The target was a glyoxalase/fosfomycin resistance/dioxygenase domain-containing protein; the sequence used may be one domain of it.

Target sequence: MNHLFSRLVYIYIGTSNYSADYEFYKNVLGAELLWEFEKFGAKVAGFDLCGLPYLLIADHVQAPSKRLIYEVQSLNAAMAQLQSKGWEVDGAEFEIPDGTCVNFKDRSGNEYAILEMTRPFILEKEWSRNKRKK

Starting nanobody, numbered straight along the chain: QVQLQESGGGLVQAGGSLRLSCAASGSLPFPLGVGWYRQAPGKQRELVAAILLFGSAVYANSVKGRFTISRDNAANTVYLQMNSLKPEDTAVYYCNVFLLGRGGSYEDYWGQGTQVTVSS

Everything below, structures and outcomes alike, was computed; no binding was measured.

Trial 1 changed two CDR2 residues of the parent sequence: alanine 50 to valine and phenylalanine 54 to valine. The double variant was scored, and the predicted effect was inconsequential, so the parent stayed. Val50 still packed on target Phe40, as Ala50 had. Val54 lost Leu56, Ile96 and Cys101 but kept Tyr12, Ile69, Phe94 and the backbone hydrogen bond to Asn103, and it added Arg67. Valine is smaller but still greasy, which may be why the pocket tolerated it.

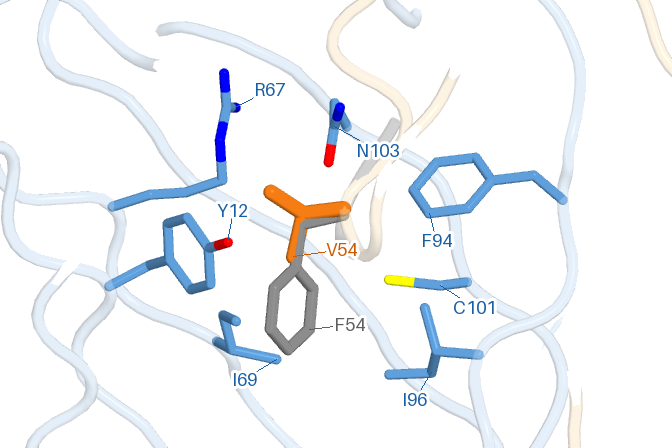
Close-up of phenylalanine 54 to valine (old side chain gray, new one orange, target residues blue), with target Tyr12, Arg67, Ile69, Phe94, Ile96, Cys101 and Asn103. Here and below, any dashes link polar atoms that lie close in one sampled model; the text goes by what most predictions agree on, which may be fewer bonds.

Trial 2 took two CDR3 positions, phenylalanine 98 to serine and glycine 104 to tyrosine. With both mutations made, the binder was predicted to bind the target equally well, and the parent was kept. Phe98 had packed on target Phe37, Lys39 and Phe40; Ser98 only grazed Lys39. Tyr104 came near Trp127, Asn130 and Lys133 without settling on them. The binder also shifted, moving Phe30 from Ile122 to Glu95 and Ile96. That shift may have offset the lost contacts, but the pair doesn't show what each mutation did.

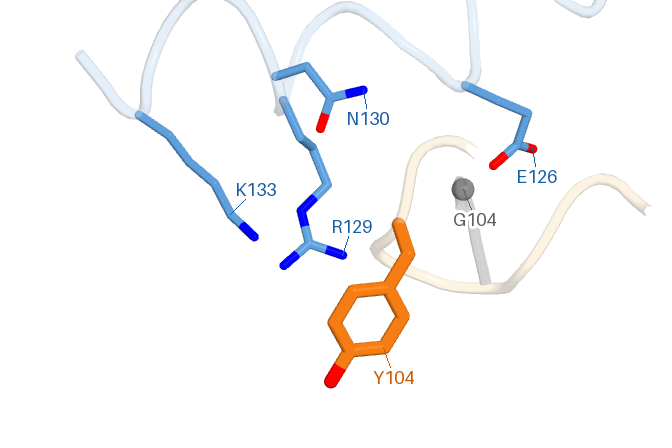
Close-up of glycine 104 to tyrosine, with target Glu126, Arg129, Asn130 and Lys133.

Trial 3 was a single CDR1 mutation, glycine 35 to histidine. It was expected to lower affinity for the target by a large margin, and was dropped. Gly35 had sat close to target Phe40 with no side chain to offer. His35 packed on both Lys39 and Phe40, yet the whole binder shifted, and Leu32 lost Leu123 while Leu53 lost Ile96. The likely reason is size: a ring where there had been none probably disturbed the fit around it.

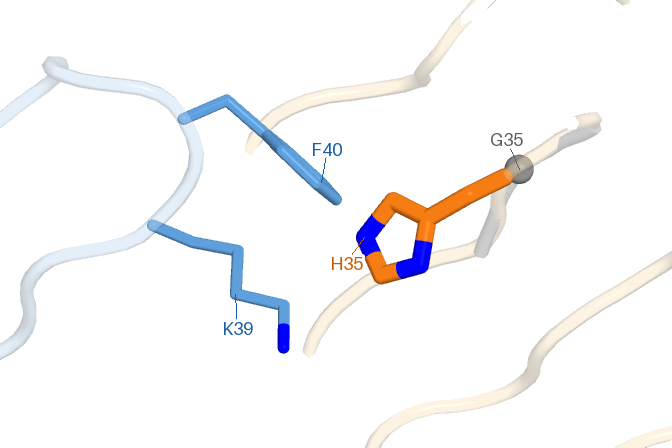
Close-up of glycine 35 to histidine, the old binder laid onto the new pose, with target Lys39 and Phe40.

Trial 4 made one CDR2 mutation, leucine 52 to isoleucine. Predicted affinity increased relative to the parent sequence, a plain gain, and the variant became the new parent. Leu52 had packed on target Phe40 and His60; Ile52 kept both and added Phe37. Nearby, Phe54 gained a backbone hydrogen bond to Arg67, while Asn73 lost its side-chain bond to the backbone of Glu93. The two side chains are equally large and greasy, so the difference presumably lay in shape, with isoleucine branching closer to the backbone.

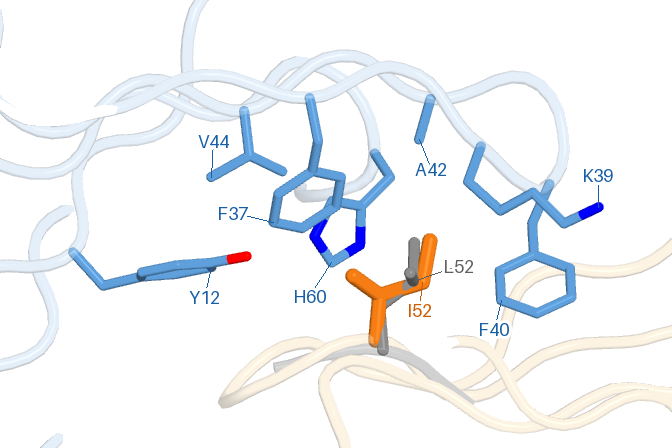
Close-up of leucine 52 to isoleucine, with target Tyr12, Phe37, Lys39, Phe40, Ala42, Val44 and His60.

Trial 5 paired glycine 55 to lysine in CDR2 with phenylalanine 98 to tyrosine in CDR3. The predicted interface was likely worse than that of the parent sequence, and the pair was not kept. Lys55 gained a side-chain hydrogen bond to the backbone of target Ala92 and packed on Phe94. Tyr98 held the same neighbors as Phe98: Phe37, Lys39 and Phe40. Elsewhere, Pro31 lost Glu95 and Leu53 lost Ile96. The contacts don't settle which mutation cost more.

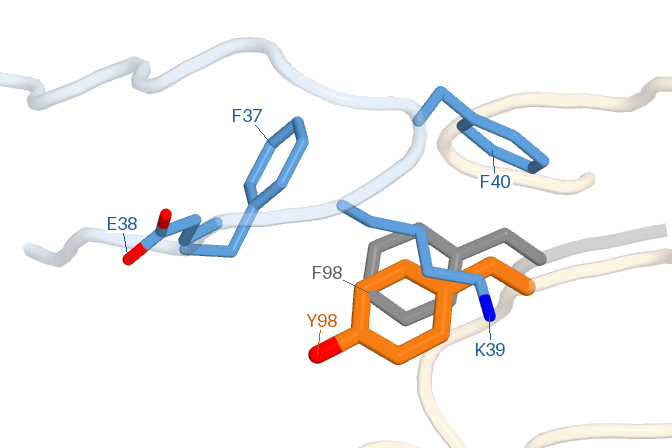
Close-up of phenylalanine 98 to tyrosine, with target Phe37, Glu38, Lys39 and Phe40.

Trial 6 combined two CDR2 mutations, alanine 50 to valine and leucine 53 to glutamine. The scored variant came out strongly detrimental by prediction, and the parent stayed. Val50 packed on target Phe40 just as Ala50 had. Leu53 had packed on Tyr12, Phe37 and Ile96; Gln53 kept the first two and lost Ile96. A polar side chain in a greasy spot is a plausible cause, especially as valine 50 had been part of a neutral pair in trial 1, but glutamine was never tried alone.

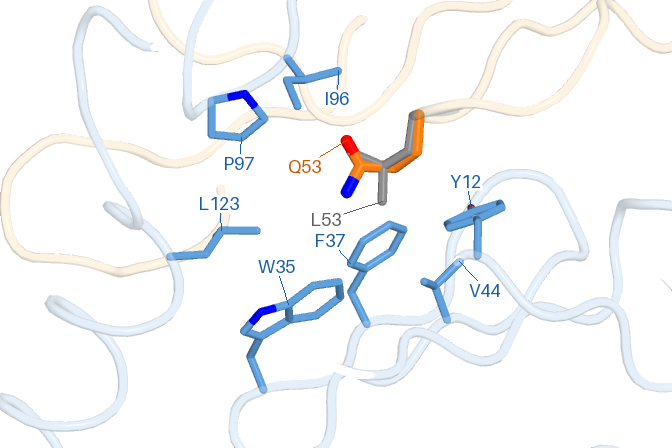
Close-up of leucine 53 to glutamine, with target Tyr12, Trp35, Phe37, Val44, Ile96, Pro97 and Leu123.

Trial 7 tested valine 34 to methionine in CDR1. With this mutation the binder was predicted to bind the target equally well, and the parent was left as it was. Val34 had only brushed target Phe40, and Met34 did no more. A position with so little contact probably has little say in binding, at least when one greasy side chain replaces another.

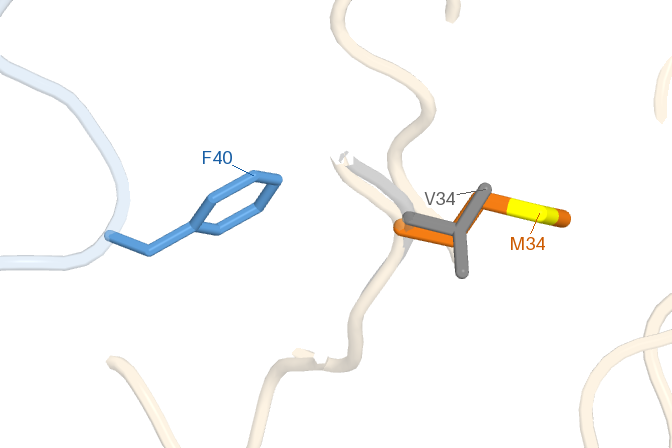
Close-up of valine 34 to methionine, with target Phe40.

Trial 8 returned to CDR2 with phenylalanine 54 to tyrosine. The mutation was expected to leave affinity for the target about intact, and it was not carried forward. Tyr54 still packed on target Tyr12, Ile69, Phe94, Ile96 and Cys101 and kept the backbone hydrogen bond to Asn103. It lost packing on Tyr10 and Ala113 and the backbone bond to Arg67. The aromatic ring was preserved, which may explain why so little changed.

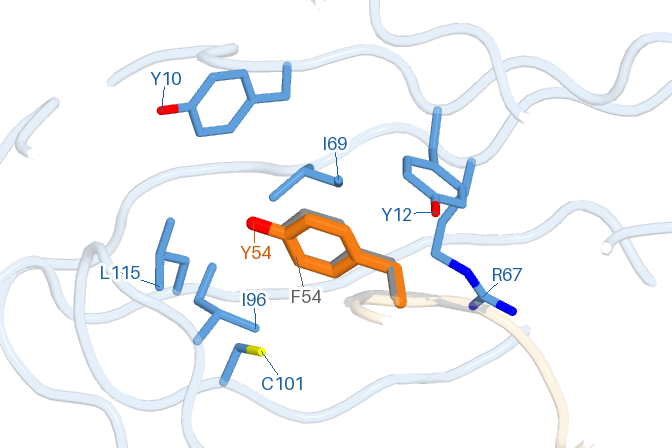
Close-up of phenylalanine 54 to tyrosine, with target Tyr10, Tyr12, Arg67, Ile69, Ile96, Cys101 and Leu115.

Trial 9 joined leucine 32 to methionine in CDR1 with glycine 55 to valine in CDR2. Predicted affinity decreased sharply relative to the parent sequence, and the pair was dropped. Met32 kept target Phe37 and Pro97 and added Leu123. Val55 packed on Tyr12, His60 and Val61, which Gly55 had merely approached. Next to it, Phe54 lost its backbone bond to Arg67 and its packing on Ala113. Crowding from valine 55 may have contributed, though the pair leaves this open.

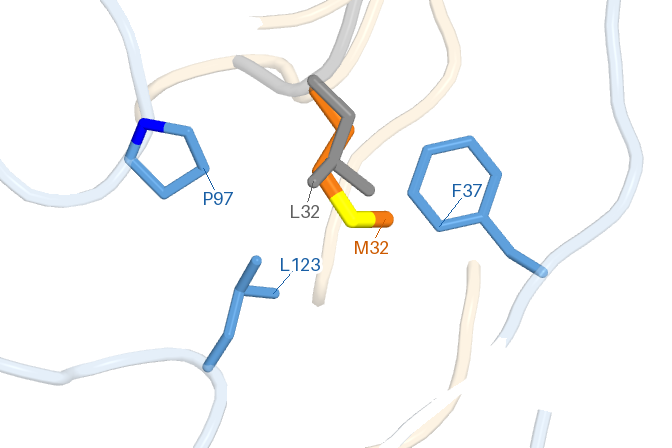
Close-up of leucine 32 to methionine, with target Phe37, Pro97 and Leu123.

Trial 10 combined glycine 35 to aspartate in CDR1 with phenylalanine 98 to tyrosine in CDR3. The predicted interface was likely far worse than the parent's, which remained in place. Asp35 formed a salt bridge with target Lys39, where Gly35 had only neared Phe40. Tyr98 kept Phe37 and Lys39 but lost Phe40. Ile52 also lost Phe37, and Leu53 lost Tyr12. The new salt bridge evidently did not make up for the rest, perhaps because position 35 has little room for a side chain.

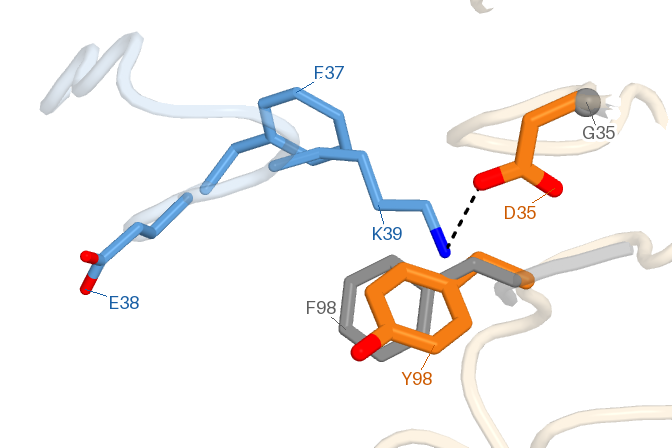
Close-up of phenylalanine 98 to tyrosine and glycine 35 to aspartate, the old binder laid onto the new pose, with target Phe37, Glu38 and Lys39.

Trial 11 changed two CDR1 neighbors, phenylalanine 30 to arginine and proline 31 to leucine. The scored pair was predicted to be beneficial, a plain gain, and both mutations entered the new parent. Phe30 had packed on target Pro97, Arg119 and Ile122; Arg30 gave those up and sat near Arg119, a like charge. Leu31 packed on Glu95, as Pro31 had. These contacts don't explain the gain, and the trial doesn't divide it between the two.

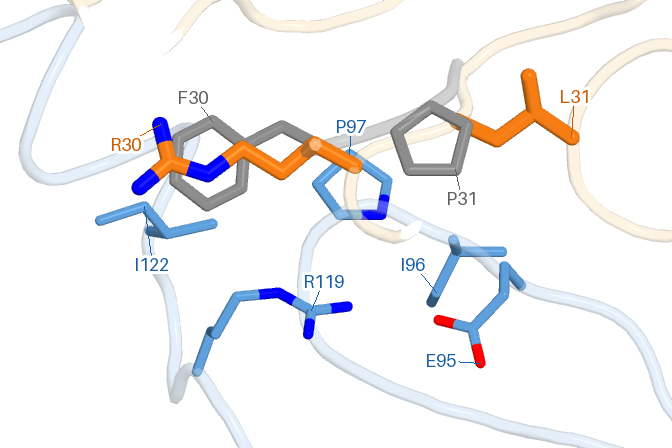
Close-up of phenylalanine 30 to arginine and proline 31 to leucine, with target Glu95, Ile96, Pro97, Arg119 and Ile122.

Trial 12 put isoleucine 52 back to leucine in CDR2 and changed leucine 100 to proline in CDR3. With both made, the binder was predicted to bind the target worse, and the parent was retained. Leu52 packed on the same target residues as Ile52: Phe37, Phe40 and His60. Pro100 kept Leu123, lost Ile122 and Glu126, and gained Trp127. Proline is smaller and more rigid than leucine, which may have hurt, but the two effects can't be separated.

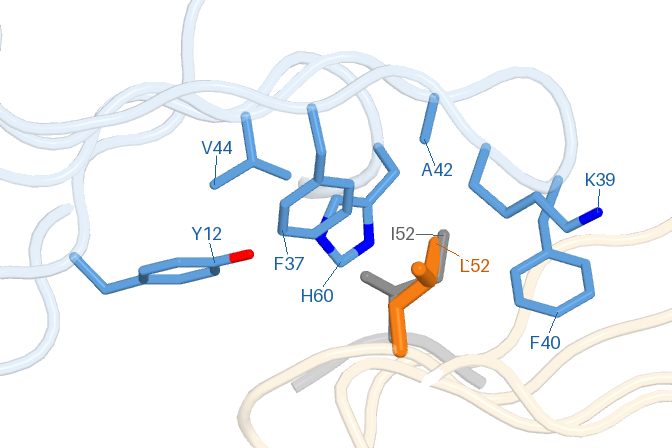
Close-up of isoleucine 52 to leucine, with target Tyr12, Phe37, Lys39, Phe40, Ala42, Val44 and His60.

Trial 13 changed proline 29 to aspartate in CDR1 and tyrosine 106 to isoleucine in CDR3. The pair was expected to lower affinity for the target, and was not kept. Asp29 held the backbone hydrogen bond to target Arg119 and added a salt bridge with it. Tyr106 had bonded through its side chain to the backbone of Glu36 and packed on Glu36, Phe37, Leu123 and Trp127; Ile106 kept only Trp127. Losing those tyrosine contacts is a likely part of the cost, though not an isolated one.

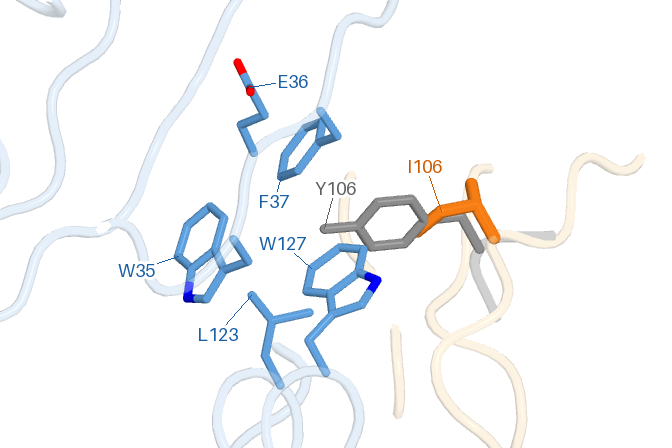
Close-up of tyrosine 106 to isoleucine, with target Trp35, Glu36, Phe37, Leu123 and Trp127.

Trial 14 was isoleucine 52 to glycine in CDR2. Predicted affinity fell far below that of the parent sequence, which stayed. Ile52 had packed on target Phe37, Phe40 and His60, and Gly52 held none of them steadily. Leu53 also lost Tyr12, and Leu31 lost Glu95. With no side chain, glycine probably left a gap in the greasy center of the interface.

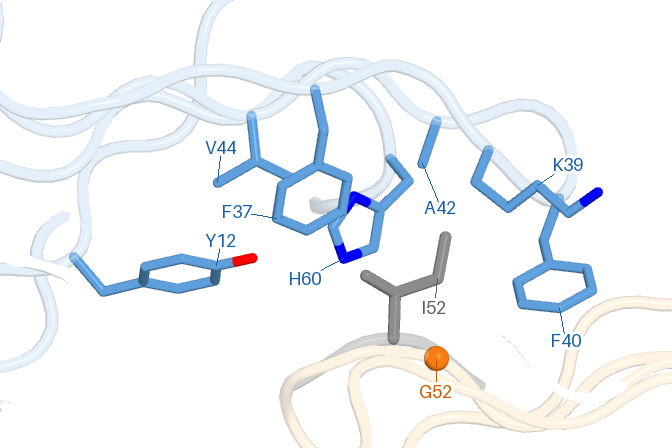
Close-up of isoleucine 52 to glycine, with target Tyr12, Phe37, Lys39, Phe40, Ala42, Val44 and His60.

Trial 15 changed arginine 30 to threonine in CDR1. The predicted interface was likely worse than that of the parent sequence, so arginine stayed. Thr30 packed on target Ile122 and no longer placed a positive charge near Arg119. Leu31 lost Glu95, and Phe54 lost Ala113. Arginine was thus favored over threonine here, for reasons the contacts don't make clear.

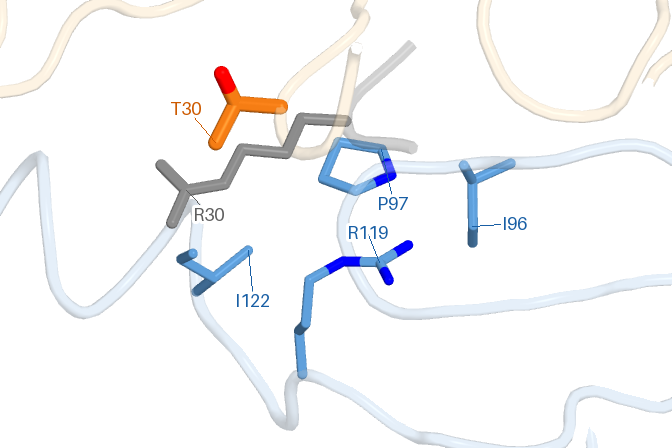
Close-up of arginine 30 to threonine, with target Ile96, Pro97, Arg119 and Ile122.

The overall best was the parent sequence as it stood after trial 11, carrying leucine 52 to isoleucine, phenylalanine 30 to arginine and proline 31 to leucine. It was predicted to be far better than the starting nanobody.

Final nanobody: QVQLQESGGGLVQAGGSLRLSCAASGSLPRLLGVGWYRQAPGKQRELVAAIILFGSAVYANSVKGRFTISRDNAANTVYLQMNSLKPEDTAVYYCNVFLLGRGGSYEDYWGQGTQVTVSS

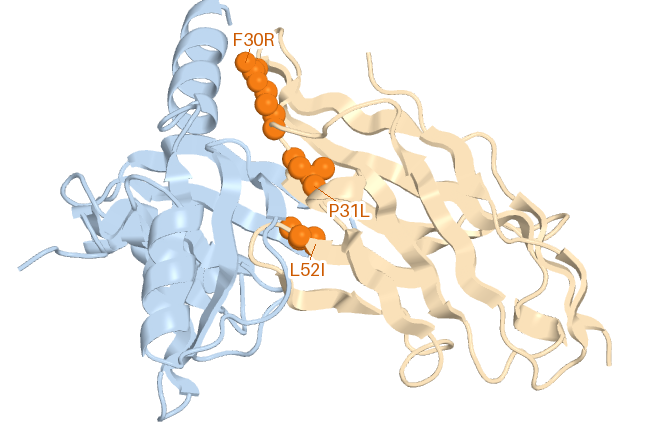
The whole final complex, target pale blue and binder pale orange, with the side chains that differ from the start as orange spheres.

For this target, the predictions favored a greasy CDR2 set against the target's own greasy and aromatic surface. Position 52 was the clearest case: isoleucine beat leucine in a direct swap, and glycine was far worse. Position 54 accepted phenylalanine or tyrosine, and valine passed alongside a second mutation. Leucine is the safer choice at 53, since glutamine appeared only in a pair that did badly. Position 35 is best left as glycine: histidine alone was far worse, and aspartate fared no better in a pair, even with a salt bridge to Lys39. Glycine 55 also looks worth keeping, though lysine and valine were each tried only in pairs. In CDR1, arginine 30 with leucine 31 was favored, and threonine at 30 was worse. In CDR3, Tyr106 reached the Glu36 backbone and several greasy residues, so a large aromatic that can hydrogen bond seems wise there, with the doubt that its replacement came in a pair. Asn96 and Asp108 both engaged Lys39 and were never varied, which makes them sensible to keep but untested. Above all, a new contact was no guarantee of a better prediction: several variants gained a salt bridge or hydrogen bond and still fell behind.